User: The target is the OriC-binding nucleoid-associated protein from Erwinia.

Target sequence: MTVQDYLLKFRKVSSLETLEKLFDHLNYSLTDTKEIVNMYRAADHRRAELASGGRLFDLGCVPKSVWRYVV

Starting minibinder sequence: DIEDIIEAFYEAIKELIEFKYELKNKGATPKDIKKIKKFKKIALRAFVSLFRDLEEDDEFSKEEESLYEINVELFDVLMSIIEDIEEYIEN

In silico complex, binder last:
């Protein structure tokens, strides 16, 4: 699965709490490093979207100012 | 920043090599598997954070491109060592 594929999965949830539960589940179940990196990138992107009130950004299009709010 | 992450990865590689040798001498415990999984998560989060700026701008200096390549190479080495340790503990 690509970064975009994982992002679409994460976009099905609307809260940070639910996102982190889904992230932890995938992190436990995935074994392939490329899949894990893609999943981590998508989760990081979704955290930025949720930090901006749920605004959707294309991959590579999150403003620098938004990243300041992602832990 | 990009250079700080390079340094962190380099130090992490040295620490993990020492940890691997300790495990071979003393044997692994359940705490060791927790430690390596936590380390893996931290390393992965640090690596993907490098791409935050790239998601906004696709313009790189020659110097910046070189620093990203170094990070990719160090991360690959780091993950290889982590996977070796995980395999050792599980087998």
């Amino acid at each position: 699965m690509t970064v975009q594929d994982y992002l679409l999965k994460f976009r099905k949830v609307s809260s940070l709490e639910t996102l982190e539960k889904l992230f932890d589940h995938l992190n436990y179940s995935l074994t392939d490093t490329k899949e894990i990196v893609n999943m981590y990138r998508a989760a990081d992107h979704r955290r930025a979207e949720l930090a901006s009130g749920g605004r959707l950004f294309d991959l590579g299009c999150v403003p620098k100012s938004v990243w300041r709010y992602v832990v | 920043d990009i250079e700080d992450i390079i340094e962190a990865f380099y130090e992490a590689i040295k620490e993990l090599i020492e940890f691997k040798y300790e495990l071979k001498n003393k044997g692994a415990t359940p705490k060791d598997i927790k430690k390596i999984k936590k380390f893996k998560k931290i390393a992965l989060r640090a690596f993907v954070s490098l791409f935050r700026d790239l998601e906004e701008d696709d313009e790189f200096s020659k110097e910046e491109e070189s620093l990203y390549e170094i990070n990719v190479e160090l991360f690959d080495v780091l993950m290889s060592i982590i996977e070796d340790i995980e395999e050792y503990i599980e087998n």

Model: Every structure and binding effect discussed here is a computed prediction rather than a measurement.

User: How does the binder mutation Ser61Thr fare?

Model: It ranks about the same as the starting design, which remains the running best. Position 61 lies in a binder loop, where neither serine nor the slightly bulkier threonine makes lasting contact with the target.

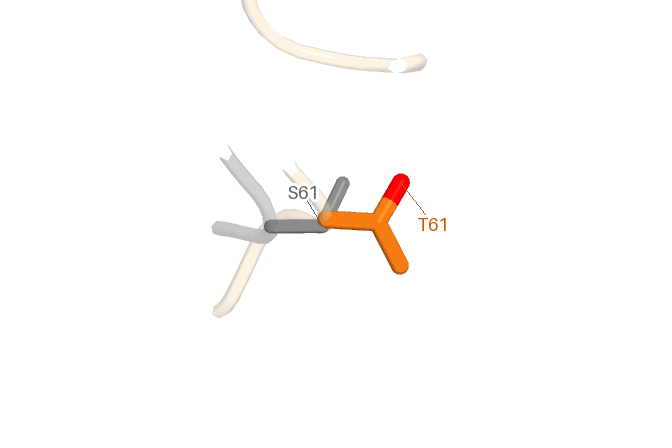
Ser61Thr, with no target residue near enough to draw; close-ups show the old side chain in gray, the new one in orange and target residues in blue. The close-ups each come from a single predicted structure, whose polar contacts are dashed; only those that persist from model to model count as bonds in the text.

User: What about Phe47Leu with Glu55Leu?

Model: This mutant ranks far worse. Phe47, in the binder's second helix, rests against target Val37, a contact the smaller leucine does not keep. Loop residue Glu55 lies against target Gly60, whereas Leu55 only grazes target Gly60 and Arg41. Binder Lys41 also leaves target Tyr40, and binder Arg52 loses a backbone hydrogen bond with target Trp67. Looser packing may be the cause, but either mutation could be responsible.

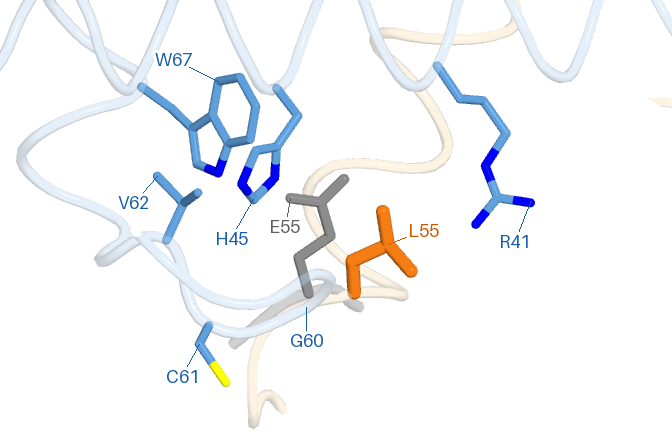
Glu55Leu, with nearby target residues including Arg41, Gly60 and Trp67.

User: What happens with Arg52Leu and Glu56Ile?

Model: The pair ranks far worse. In the running best, Arg52 on the second helix forms a salt bridge with target Asp44 and leans against target Trp67. Binder loop residue Glu56 touches target Pro63 and Lys64, hydrogen bonding to the latter's backbone. Hydrophobic side chains cannot supply such polar interactions, which may matter, but the mutant cannot be placed reliably on the target, so its contacts are unknown.

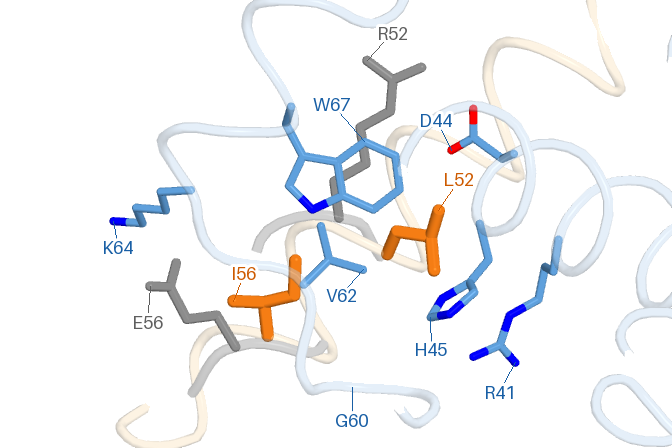
Arg52Leu and Glu56Ile laid onto the earlier design's pose, with target residues including Asp44, Lys64 and Trp67.

User: And Arg52Ile with Glu56Phe?

Model: That combination ranks worse. Ile52 touches target Asp44 and Trp67 without the salt bridge or backbone hydrogen bond, and Phe56 lies against target Lys64 and Trp67. The binder shifts, and its Lys41 leaves target Phe23, Asp24 and Tyr40 for Ile36 and the backbones of Asn27 and Leu30. The new contacts apparently do not make up for those lost.

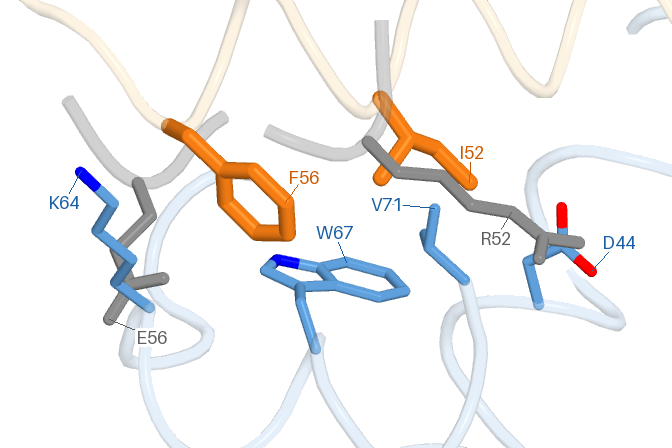
Arg52Ile and Glu56Phe, with the old binder laid onto the new pose beside target Asp44, Lys64, Trp67 and Val71.

User: What does Asp1Ser do?

Model: The ranking is essentially unchanged, so the mutation is not kept. It removes a negative charge from the binder's first residue, which has no stable contact with the target in either form.

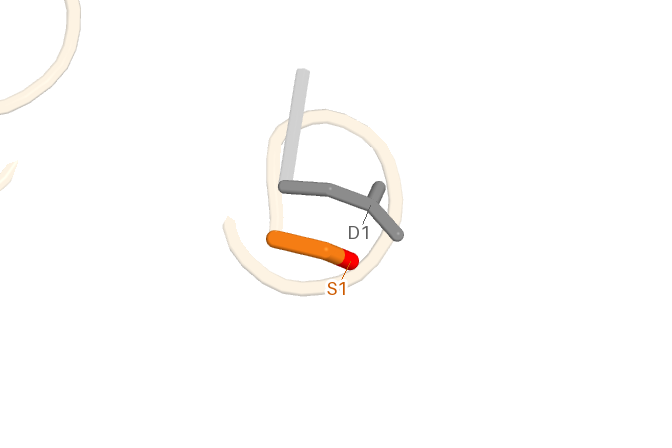
Asp1Ser, with no target residue close enough to draw.

User: How do Ile13Tyr and Arg52Asn do together?

Model: They rank worse. Position 13, in the binder's first helix, stays off the interface. Asn52 keeps the contacts with target Trp67 and hydrogen bonds to target Asp44, but a neutral amide cannot form a salt bridge. The pose shifts: binder Lys41 again leaves target Phe23, Asp24 and Tyr40, while binder Lys40 gains a hydrogen bond to target Thr33. This suggests that charge matters at position 52, although an effect of Tyr13 cannot be excluded.

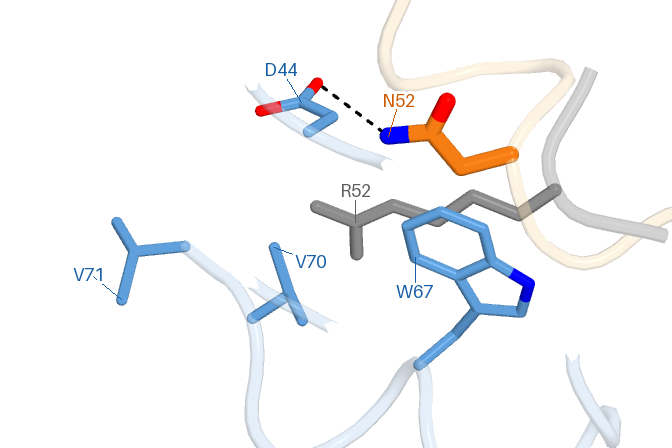
Arg52Asn beside target Asp44, Trp67, Val70 and Val71.

User: What about Glu59Pro?

Model: It ranks about level with the running best and is not adopted. Proline restricts the backbone of this binder loop, but neither residue steadily engages the target. The backbone hydrogen bond between binder Arg52 and target Trp67 disappears, which suggests that this bond is dispensable.

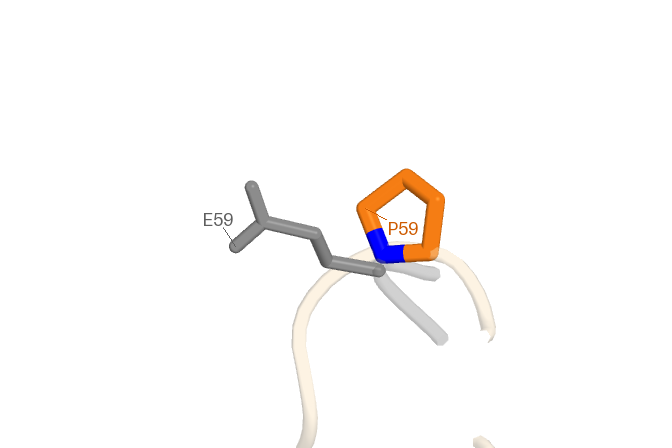
Glu59Pro, with no target residue within drawing distance.

User: How does Arg52Phe with Glu55Val compare?

Model: This mutant ranks far worse. No dependable bound arrangement emerges, so the new contacts cannot be described. Phenylalanine lacks the charge that pairs Arg52 with target Asp44, a plausible cause, though valine also replaces the glutamate that touches target Gly60.

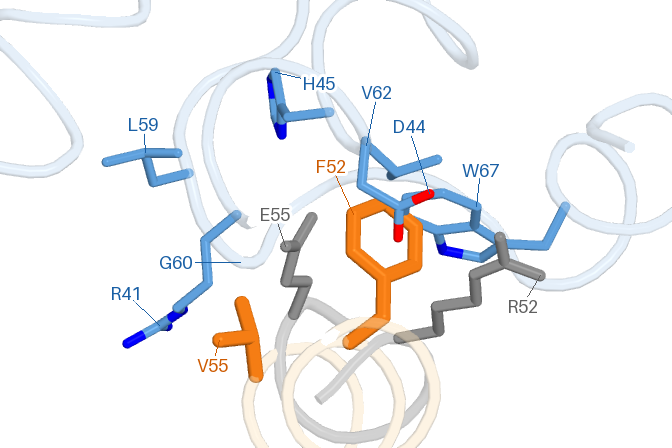
Arg52Phe and Glu55Val laid onto the earlier design's pose, with target residues including Asp44, Gly60 and Trp67.

User: And Arg52Val with Asp53Asn?

Model: These also rank far worse, and the binder's placement is again uncertain. Valine removes the positive partner of target Asp44, while asparagine neutralizes the neighboring second-helix residue, which touches target Lys64 in the running best. Losing Arg52 is the common thread in several poor mutants, though none of them changes it alone.

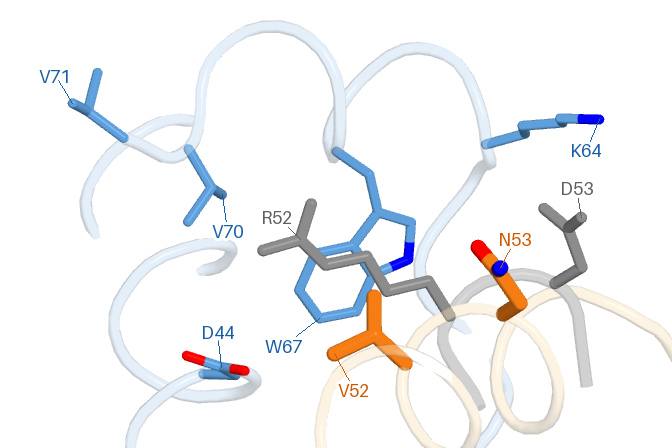
Arg52Val and Asp53Asn, with target residues including Asp44, Lys64 and Trp67.

User: What comes of Glu56Gly?

Model: It ranks about the same, leaving the starting design as the running best. The binder loop gives up glutamate's contacts with target Pro63 and Lys64, and glycine makes a backbone-to-backbone hydrogen bond with target Gly60. Either that bond compensates or the glutamate contributes little. This points further toward Arg52 in the mutants that change both positions.

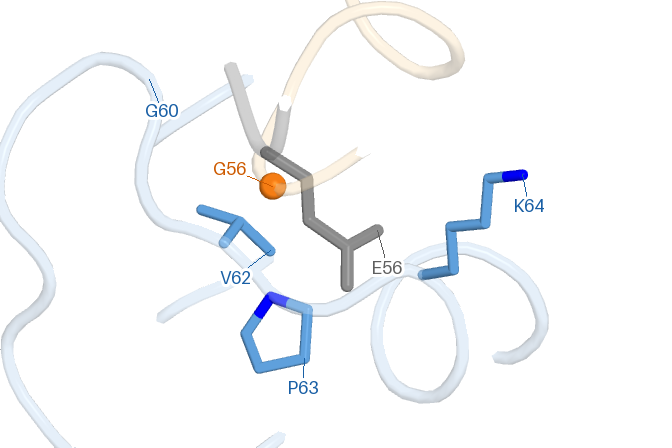
Glu56Gly near target Gly60, Val62, Pro63 and Lys64.

User: What about Asp1Ser with Asp53Tyr?

Model: This mutant ranks better and becomes the running best, with both mutations carried forward. Ser1 remains off the interface, Tyr53 does not keep aspartate's contact with target Lys64 or find a steady new partner, and binder Arg52 loses its backbone hydrogen bond with target Trp67. Since Asp1Ser alone makes little difference, Asp53Tyr is the likelier contributor, but the contacts do not explain the gain.

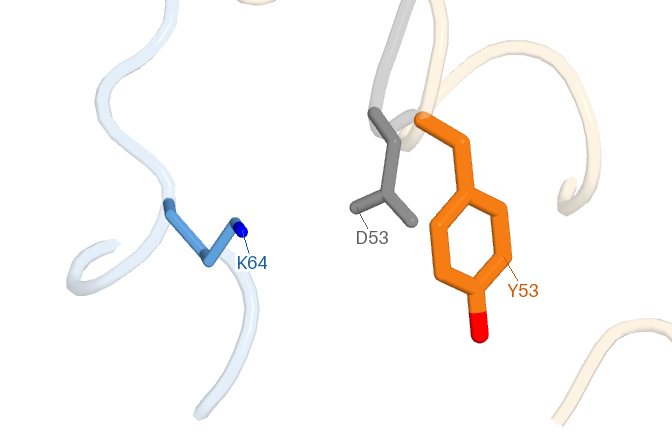
Asp53Tyr with target Lys64.

User: How does Ile2Leu fare?

Model: It ranks worse than the new running best. Neither residue, in the loop at the binder's start, holds a contact with the target, yet the hydrogen bond from Glu83 on the binder's third helix to target Thr33 is lost. The effect may be indirect; how such a mild swap causes it is unclear.

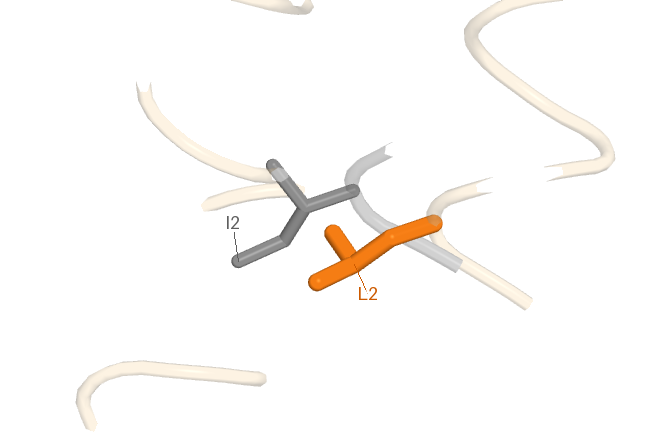
Ile2Leu, with no target residue near enough to show.

User: What happens with Phe51Ala?

Model: The mutant ranks far worse. In the running best, Phe51 on the second helix lies against target Arg41, and alanine loses that contact. A new hydrogen bond from binder Arg45 to the backbone of target Val71 does not offset the change. An aromatic ring offers a broad face to arginine's long side chain, so this single mutation suggests that the ring is an important support.

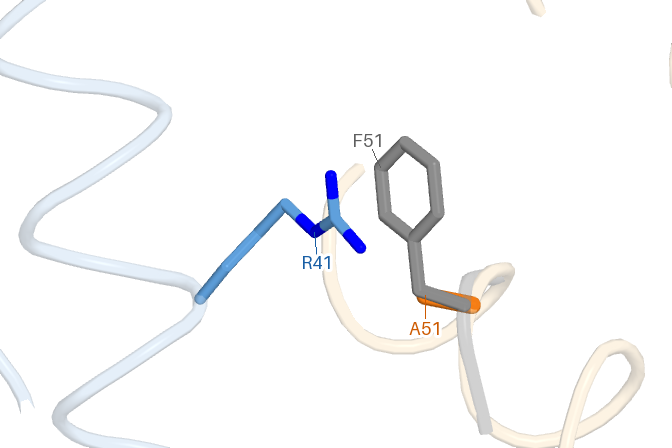
Phe51Ala with target Arg41.

User: And Ser49Asp?

Model: That one ranks worse. Ser49, on the second helix, only brushes target Asp44, and aspartate puts a second negative charge beside it. Repulsion probably drives the accompanying shift in pose, in which binder Lys41 trades target Phe23, Asp24 and Tyr40 for hydrogen bonds to the target backbone at Asn27 and Leu30.

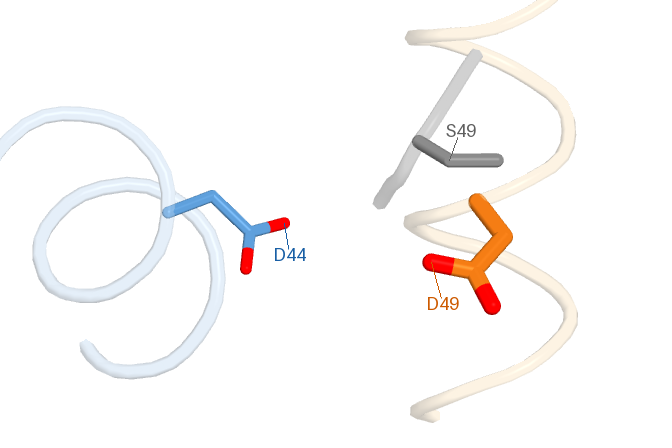
Ser49Asp with target Asp44.

User: What do Lys41Gln and Arg45Asn do?

Model: Together they rank worse. Both second-helix positions still touch target Tyr40, but Gln41 lacks lysine's salt bridge with target Asp24 and its contact with target Phe23. Asn45 removes a positive charge near target Arg47, and binder Phe47 and Phe75 regain contact with target Val37. The losses at position 41 may outweigh those apparent benefits, though the two mutations cannot be separated.

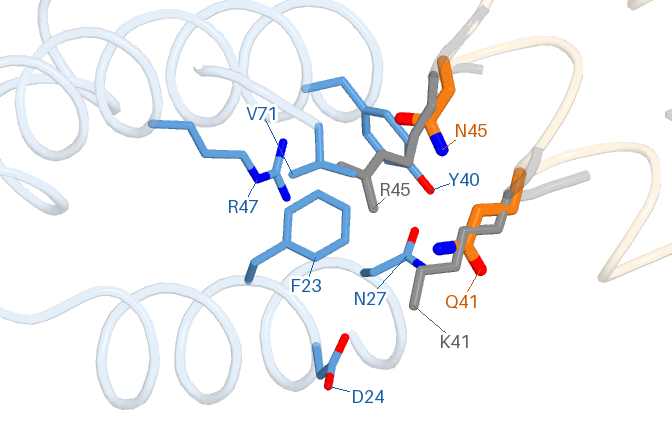
Lys41Gln and Arg45Asn, with target residues including Phe23, Asp24, Tyr40 and Arg47.

User: How does Asp58Gly compare?

Model: It ranks better and joins Ser1 and Tyr53 in the running best. Asp58, in a binder loop, has no lasting target contact, while glycine lightly touches target Gly60. Binder Phe47 and Phe75 also settle against target Val37, this time with binder Lys41's contacts intact. Glycine's flexibility may let the loop adjust so that the helices sit more snugly.

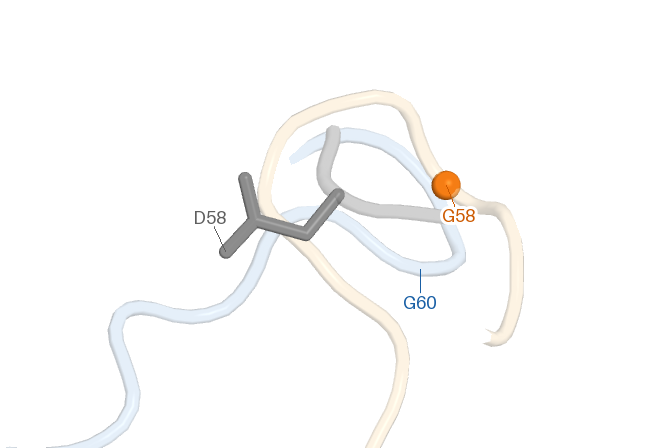
Asp58Gly near target Gly60, with the old binder laid onto the new pose.

User: What about Tyr21Lys with Val48Ala?

Model: This pair ranks worse. Position 21, in the first helix, makes no steady target contact either way. Val48, in the second, touches target Tyr40 and Arg41, whereas alanine reaches only Tyr40. Binder Leu44 and Arg45 pick up target Val37 and Phe23 respectively, but binder Lys41 loses target Phe23, Asp24 and Tyr40. Reduced hydrophobic bulk at position 48 is a plausible cause, though Lys21 may contribute.

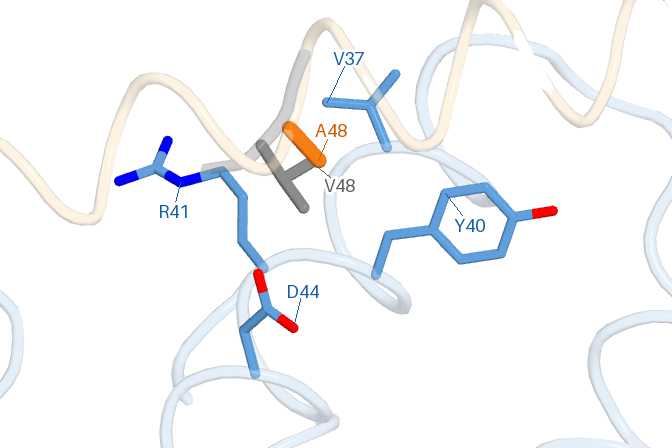
Val48Ala among target Val37, Tyr40, Arg41 and Asp44.

User: And Ser49Lys with Arg52Asn?

Model: The combination ranks far worse. Lys49, like serine, only skims target Asp44, and Asn52 replaces the salt bridge to that residue with a hydrogen bond while still touching target Trp67. The pose shifts, with binder Arg45 now pairing with Asp44 and binder Glu55 losing the salt bridge it makes to target Lys64 in the running best. Nearby positive charges apparently cannot stand in for Arg52 here.

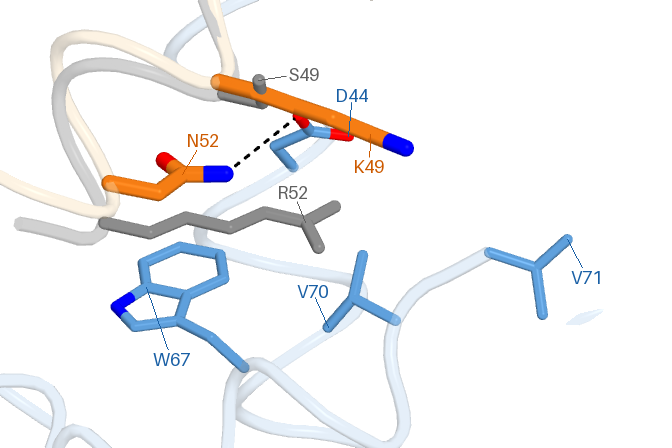
Ser49Lys and Arg52Asn beside target Asp44, Trp67, Val70 and Val71.

User: Which design is best overall, and what does this target want from a binder?

Model: The best carries Asp1Ser, Asp53Tyr and Asp58Gly. It ranks far better than the start, and its interface is predicted with confidence.

Final sequence: SIEDIIEAFYEAIKELIEFKYELKNKGATPKDIKKIKKFKKIALRAFVSLFRYLEEDGEFSKEEESLYEINVELFDVLMSIIEDIEEYIEN

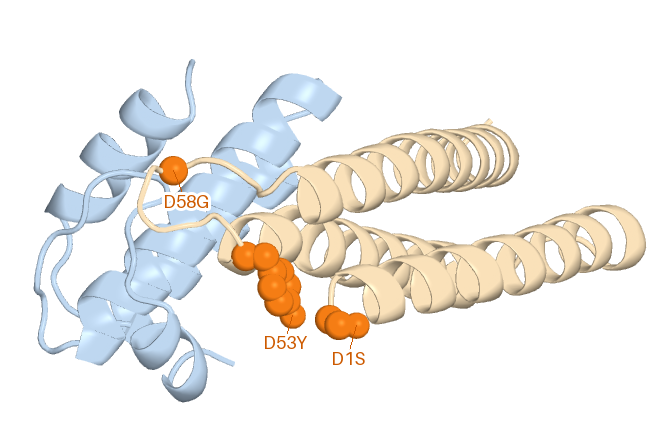
The final complex, with the target in pale blue, the binder in pale orange and side chains that differ from the start as orange spheres.

The predictions favor an interface carried by the binder's second helix, with a hydrophobic center. Binder Leu44 meets target Ile36 and Tyr40, binder Val48 spans target Tyr40 and Arg41, and binder Phe47 covers target Val37. The clearest single-mutation evidence supports a large aromatic side chain at binder position 51, against target Arg41. The third helix adds Phe75 against target Val37 and Glu83 hydrogen bonded to target Thr33.

Around that center, they favor long, complementary charged side chains, especially binder Arg52 against target Asp44 and Trp67, and binder Lys41 against target Asp24 and Phe23, although both cases rest on paired mutations. Binder Arg45 and Glu55 add salt bridges to target Glu20 and Lys64 respectively. At the binder's margins, tyrosine at 53 and glycine at 58 are favored over aspartate despite little direct contact.

For predicted binding, the changes to avoid are replacing Arg52 with a neutral residue, placing a negative charge beside target Asp44, shrinking the central hydrophobic side chains, and disturbing the pairing of binder Lys41 with target Asp24.